# Fitting a helical minibinder to a charged, aromatic surface

Charged side chains give up favorable contacts with water when they enter an interface, so a binder must offer them partners while also covering any aromatic rings nearby. The site on this target, a bacterial PASTA domain-containing protein, posed that problem, with lysines, acidic residues and aromatic rings spread over its strands and loops.

Target sequence: MPVVTGTAYWASVLTPNTNYEPVYTVNLVVPDDIAKDFKERGFTIKEMNEGPALVIKRKVNGAKGRINPAPDLVDRAKQPINVSVGNGSTVRVLYKEWASEYKGTLFKGLDFCKMQVLDLVEYGGMDDDFEIETDEEIDDL

The starting design was a minibinder of 78 residues that met the target with two helices: NLEDMTEEELELELDFLDYLRDIMLSIMRSFKKRAKKILEKAPESIFKKAKSIFETIEKSMKNFYMYKRNKVRALLAQ

All structures and binding outcomes here were computed, and none was tested by experiment. Each mutant was made from the parent, meaning the best design up to that point, and every mutation was in the binder.

## Helix 1 and its surroundings

The first mutant had lysine in place of Glu11 and leucine in place of both Lys33 and Arg73. Glu11 had rested on target Ala63 and hydrogen-bonded to the backbone of target Lys64, while Lys33 had only grazed the surface. Arg73 had formed a salt bridge with target Glu21 and touched target Asn61.

This mutant was predicted to be a far weaker binder than the parent, and it could not be placed reliably on the target. Losing the polar contacts at positions 11 and 73 may have been responsible.

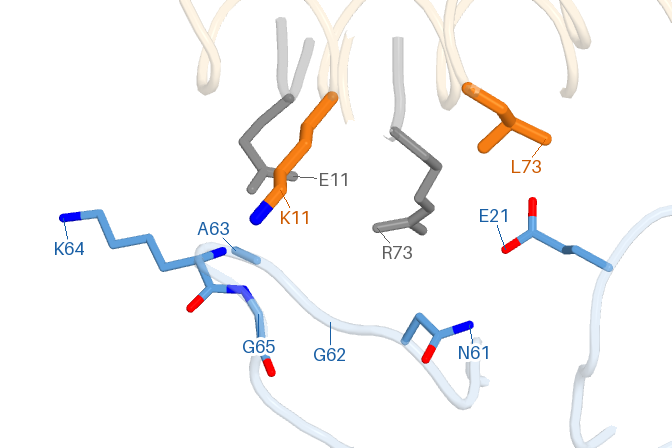
Lysine in place of Glu11 and leucine in place of Arg73 near target Glu21, Asn61, Ala63 and Lys64, with old side chains gray, new ones orange and target residues blue. Only one of the repeated predictions is pictured each time, with dashes for its possible hydrogen bonds; the text goes by what most predictions agree on, which may be fewer bonds.

Next came phenylalanine in place of Asp15 and arginine in place of Lys49. Asp15 had paired with target Lys59 and leaned on target Phe107, whereas Lys49 had no lasting contact. Owing to these mutations, the modelled complex weakened greatly, and no dependable arrangement emerged. The likelier cause lay at position 15, where a ring could not replace the salt bridge.

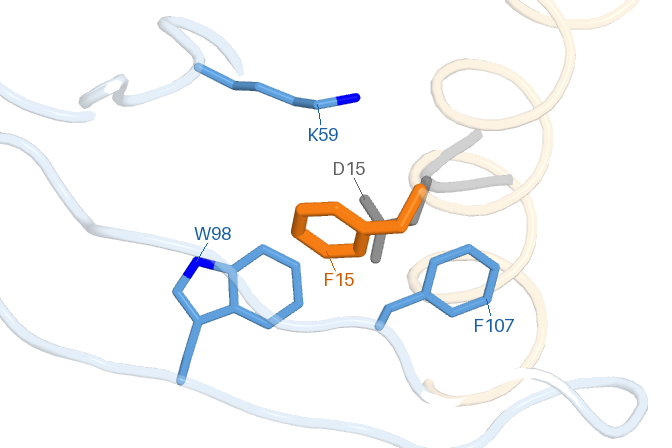
Phenylalanine in place of Asp15, with target Lys59, Trp98 and Phe107.

Another mutant put phenylalanine in place of Leu12, methionine in place of Leu25 and tyrosine in place of the lightly engaged Lys33. The leucines had lain against target Tyr102 and Tyr20, respectively. Relative to the parent, the mutations sharply lowered predicted affinity. The binder's position became uncertain, so no contacts were available to explain the loss.

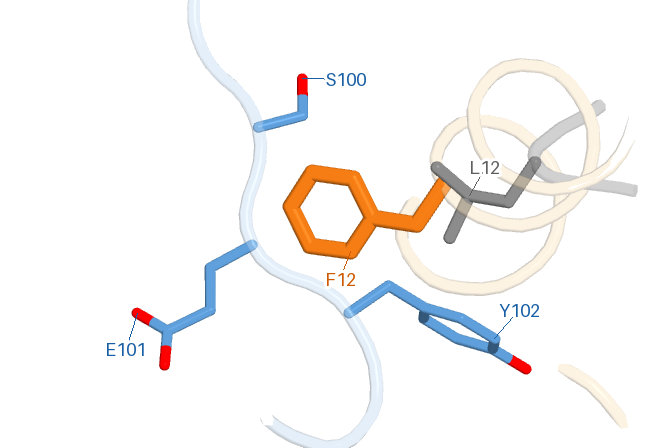
Phenylalanine in place of Leu12, with target Ser100, Glu101 and Tyr102.

Glutamine in place of Glu7 was then combined with tryptophan in place of both Leu14 and Arg29. Glu7 and Leu14 had brushed target Lys64 and Lys59, respectively, and Arg29 had sat near the like charge of target Lys46. Carrying these mutations, the binder was expected to bind far worse than the parent. It found no convincing placement, perhaps because the helix could not fit two bulky rings against the target.

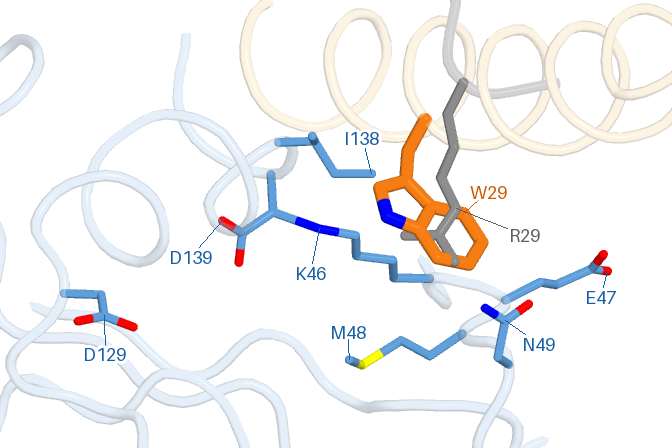
Tryptophan in place of Arg29, with target Lys46, Glu47, Met48 and Ile138.

## The middle of helix 1 and the target's strands

The next mutant had phenylalanine in place of Tyr19, which had packed against target Thr105 and Phe107, and tyrosine in place of Arg29, the neighbor of target Lys46. Predicted binding came out stronger than for the parent, and this mutant became the new parent.

Phe19 kept the same partners, while Tyr29 settled against target Lys46. An aromatic ring can cover a lysine's hydrocarbon stem without repelling its charge. That may have helped, although neither mutation was tested alone.

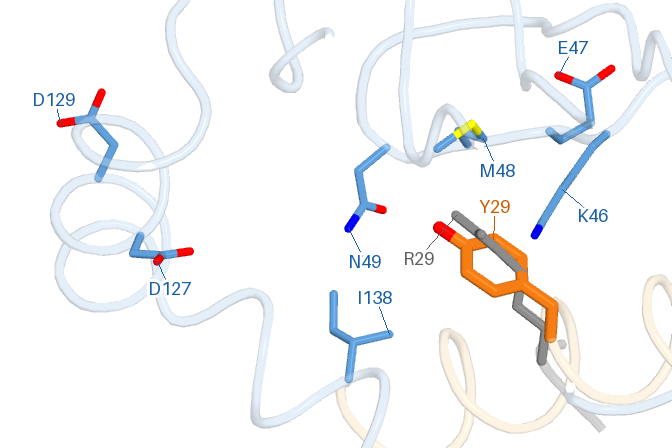
Tyrosine in place of Arg29, with target Lys46, Glu47, Met48 and Ile138.

This parent then received isoleucine in place of Tyr29 and glutamine in place of both Glu13 and Phe54. Tyr29 had covered target Lys46, and Phe54 had touched target Leu141. Glu13 had hydrogen-bonded to target Tyr102 and formed a salt bridge with target Lys103.

The mutant was the weaker binder in the prediction. Ile29 still met target Lys46 and Gln13 kept the hydrogen bond, but the salt bridge and the contact at position 54 disappeared. The binder also shifted and lost packing elsewhere, so several losses probably added up.

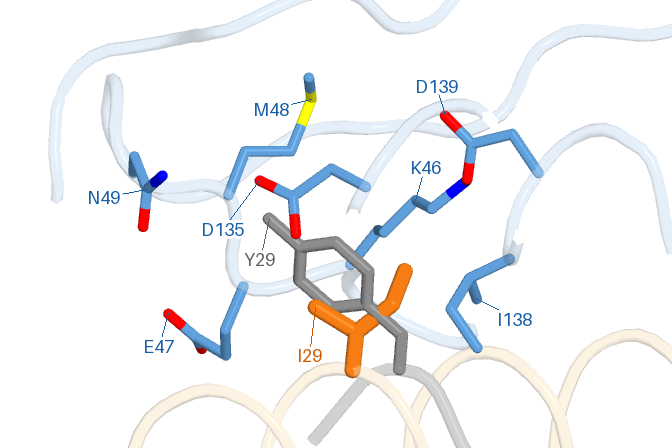
Isoleucine in place of Tyr29, with target Lys46, Met48 and Ile138.

Glutamate in place of Asp18, arginine in place of Lys51 and serine in place of Arg69 followed. Asp18 and Arg69 had formed salt bridges with target Lys59 and Glu21, respectively, and Lys51 had rested on target Asp140 and Leu141.

As a result of these mutations, the computed complex weakened. Arg51 and Ser69 made no lasting contacts, and Glu18 kept its bridge but pressed against target Glu21. That target acid thus lost a positive partner and gained a negative neighbor, a plausible cost.

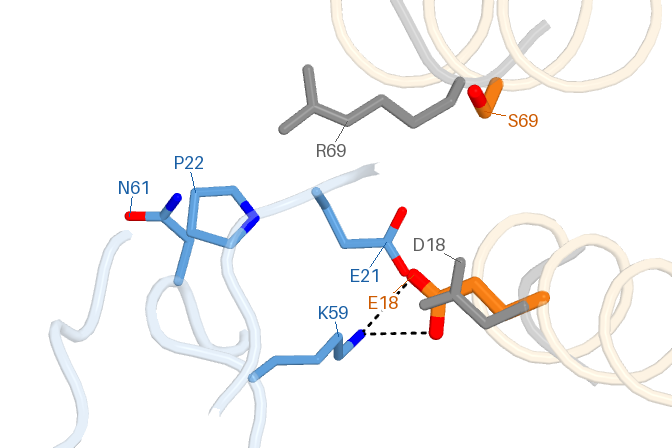
Glutamate in place of Asp18 and serine in place of Arg69, with target Glu21, Pro22, Lys59 and Asn61.

Another mutant restored tyrosine in place of Phe19 and arginine in place of Tyr29, and added glutamine in place of Lys68. Phe19 had touched target Thr105 and Phe107, Tyr29 had touched target Lys46, and Lys68 had no regular partner. Together, the mutations kept predicted affinity near the parent's level, and they were not carried forward.

The binder shifted, and Arg29, though again near a like charge, now packed against target Lys46 and Glu137. Tyr19 kept the ring's contacts, and Gln68 made none. The nearby acid may have offset the repulsion, suggesting that the benefit of Phe19 and Tyr29 depended on context.

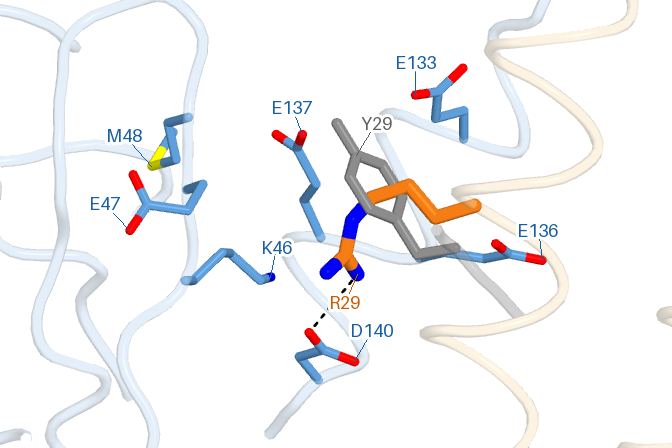
Arginine in place of Tyr29, with target Lys46, Glu47, Met48 and Glu137.

## The loop around target Tyr20

Lysine in place of Phe19 came with arginine in place of Lys62 and valine in place of Tyr65. Phe19 had lain on target Thr105 and Phe107. Lys62 and Tyr65 had both packed against target Tyr20, and Lys62 had also hydrogen-bonded to the backbone of target Asn19.

With this set, the binder was predicted to bind far worse than the parent, and its position was unresolved. Removing rings from two aromatic patches, and putting a charge into one, may have been too disruptive.

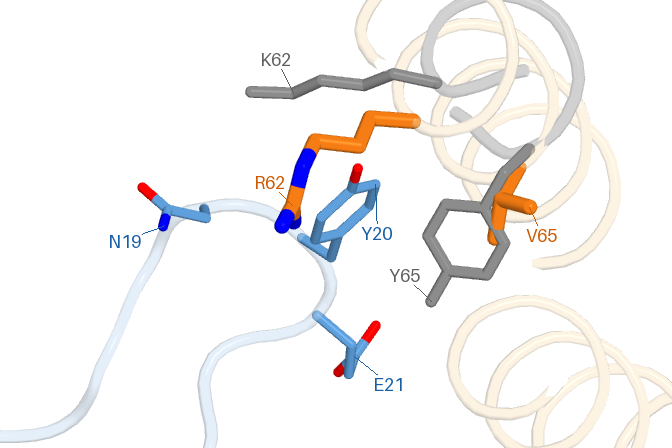
Arginine in place of Lys62 and valine in place of Tyr65, overlaid on the parent's pose, with target Asn19, Tyr20 and Glu21.

The next mutant had aspartate in place of Glu11, glutamate in place of Arg21 and proline in place of Glu58. Glu11 had held target Ala63 and Lys64, Arg21 had touched target Tyr20 near target Lys57, and Glu58 had no steady partner.

Computed binding came out far weaker than for the parent. Asp11 preserved its contacts and Pro58 met target Asp140, but the binder moved, and its positions 21, 25 and 65 all let go of target Tyr20. Proline lacks the backbone hydrogen that a helix needs, so distortion of helix 2 may have compounded the loss of Arg21.

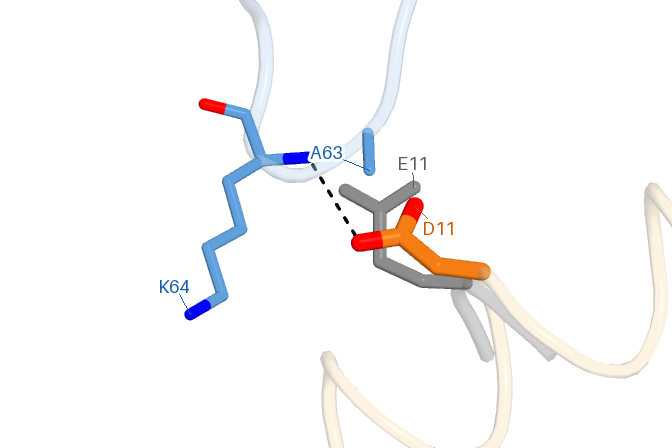
Aspartate in place of Glu11, with target Ala63 and Lys64.

A mutant with histidine in place of Lys32 and leucine in place of Tyr65 was built from the same parent. The old residues had contacted target Leu141 and Tyr20, respectively. It was predicted to be neither clearly stronger nor weaker, so the parent stayed.

His32 lost its partner and Leu65 only skimmed target Tyr20. As the binder shifted, its Leu25 left that ring and its Arg69 moved onto it, possibly compensating in part.

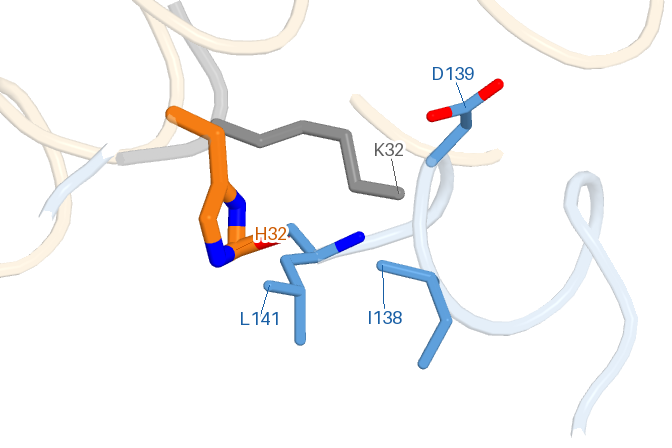
Histidine in place of Lys32, with target Ile138, Asp139 and Leu141.

## Along helix 1, from target Lys64 to Thr44

Arginine in place of Glu11 was tried with proline in place of Leu25 and histidine in place of Lys33. Glu11 had engaged target Ala63 and Lys64, Leu25 had rested on target Tyr20, and Lys33 had grazed target Glu47 through Asn49. Owing to these mutations, the modelled complex weakened severely and had no trustworthy geometry. A proline within helix 1 and a reversed charge near target Lys64 were both plausible causes.

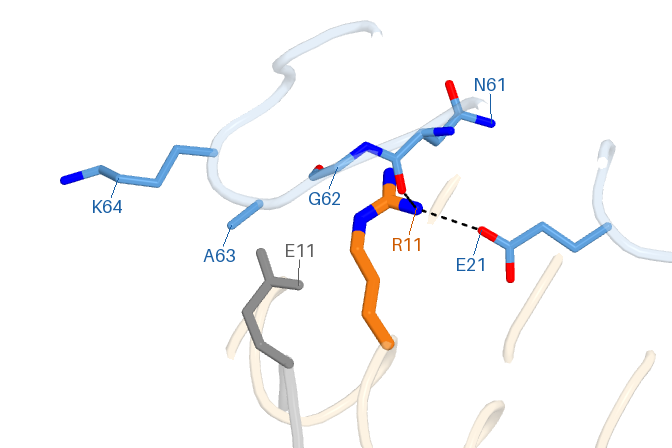
Arginine in place of Glu11, with target Glu21, Asn61, Ala63 and Lys64.

Next came lysine in place of Arg21, leucine in place of Ser26 and lysine in place of Glu55. Arg21 had packed against target Tyr20 near target Lys57, while the other two had no persistent contacts. With the parent as the baseline, these mutations raised predicted affinity, and all were carried forward.

Leu26 reached target Thr44 and Lys46, Lys21 behaved like the arginine, and Lys55 brushed target Asp135. Binder Asp18 also switched its salt bridge from target Lys59 to Lys57. The leucine's added nonpolar packing offered a reasonable explanation, though its effect was not isolated.

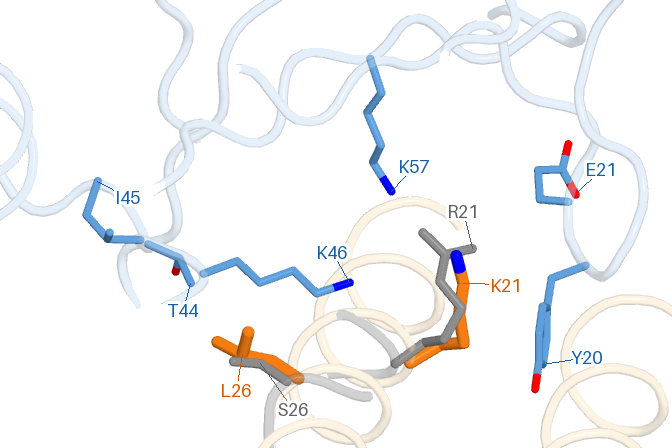
Lysine in place of Arg21 and leucine in place of Ser26, with target Tyr20, Thr44, Lys46 and Lys57.

The new parent received aspartate in place of Glu11, lysine in place of Leu12 and glutamine in place of Ile57. Glu11 had met target Ala63 and Lys64, Leu12 had met target Tyr102, and Ile57 had no regular target partner. The mutant was expected to bind much like the parent and was not kept.

Asp11 and Lys12 preserved the old contacts, and binder Met61 reached target Tyr20. The lysine's hydrocarbon stem presumably stood in for leucine against the tyrosine ring.

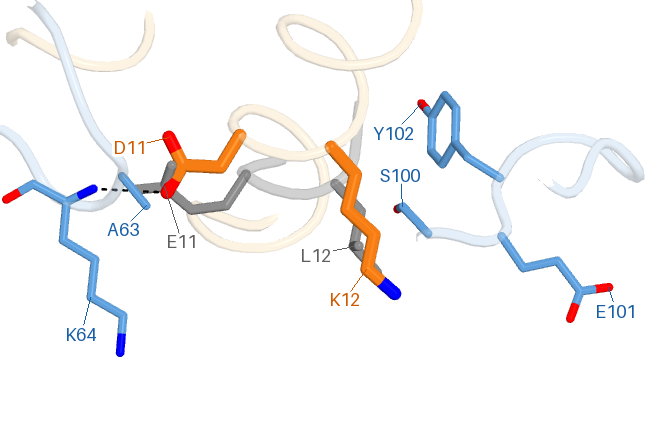
Aspartate in place of Glu11 and lysine in place of Leu12, with target Ala63, Lys64 and Tyr102.

Another mutant had leucine in place of Glu11, valine in place of Leu12 and lysine in place of Tyr65. On the target, these residues had touched the Ala63–Lys64 segment, Tyr102 and Tyr20, respectively. Predicted binding came out far weaker than for the parent, with no reliable placement. Positions 12 and 65 had each tolerated another side chain, which cast suspicion on losing the acid at 11 without clearing the other mutations.

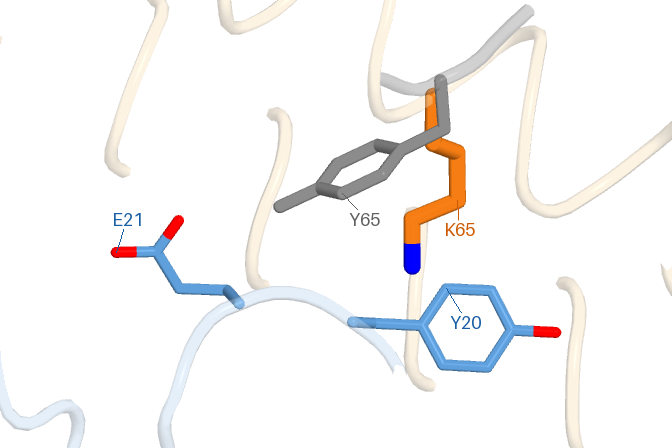
Lysine in place of Tyr65, overlaid on the parent's pose, with target Tyr20 and Glu21.

Aspartate in place of Glu11 was also combined with glutamine in place of Ile23 and isoleucine in place of Met28. Glu11 had held target Ala63 and Lys64, Ile23 had scarcely reached target Thr44, and Met28 had no lasting contact. This mutant was predicted to be the stronger binder and replaced the parent.

Gln23 hydrogen-bonded to target Thr44, Asp11 kept the old contacts, and Ile28 made none. Elsewhere, binder Asp18 returned to target Lys59 and binder Met61 met target Tyr20. Pairing an amide with the threonine may have contributed, but the gain belonged to the whole set.

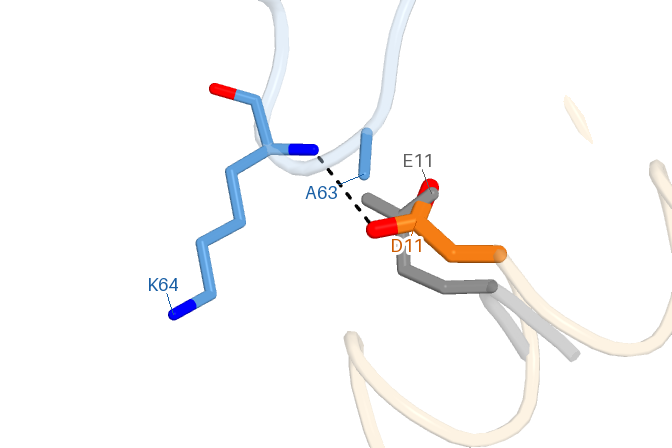
Aspartate in place of Glu11, beside target Ala63 and Lys64.

## The whole interface

That mutant was the best design overall, with a confidently modelled interface and far better predicted binding than the start. It had acquired Asp11, Phe19, Lys21, Gln23, Leu26, Ile28, Tyr29 and Lys55.

Final sequence: NLEDMTEEELDLELDFLDFLKDQMLLIIYSFKKRAKKILEKAPESIFKKAKSIFKTIEKSMKNFYMYKRNKVRALLAQ

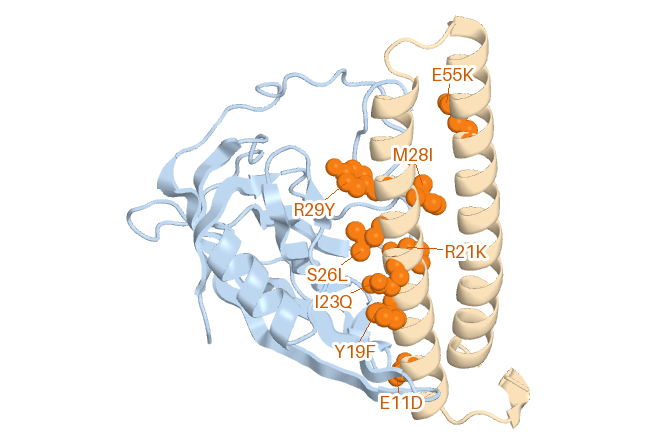
The final complex, with the target pale blue, the binder pale orange and side chains that differ from the start as orange spheres.

Because mutations always came in groups, preferences at single positions remained inferences. The predictions favored acids along helix 1 facing the target's lysines: aspartate or glutamate at 11 by the backbone of target Lys64, Glu13 for target Lys103, Asp15 and Asp18 for target Lys59, and Asp22 for target Lys57. On helix 2, they favored keeping Arg69 and Arg73 opposite target Glu21.

They also favored covering the target's rings. Binder Leu12, Phe16 and an aromatic residue at 19 served the patch around target Tyr102 and Phe107, while long or nonpolar side chains at 21, 25, 61, 62 and 65 surrounded target Tyr20. The target strand bearing Thr44 and Lys46 was best matched by an amide at 23, a leucine at 26 and a tyrosine at 29, and binder Lys51 and Phe54 helped cover target Leu141.

The predictions argued against combinations that put proline in a helix, removed the acid at 11 or 15, placed tryptophans at 14 and 29, or gave up established salt bridges.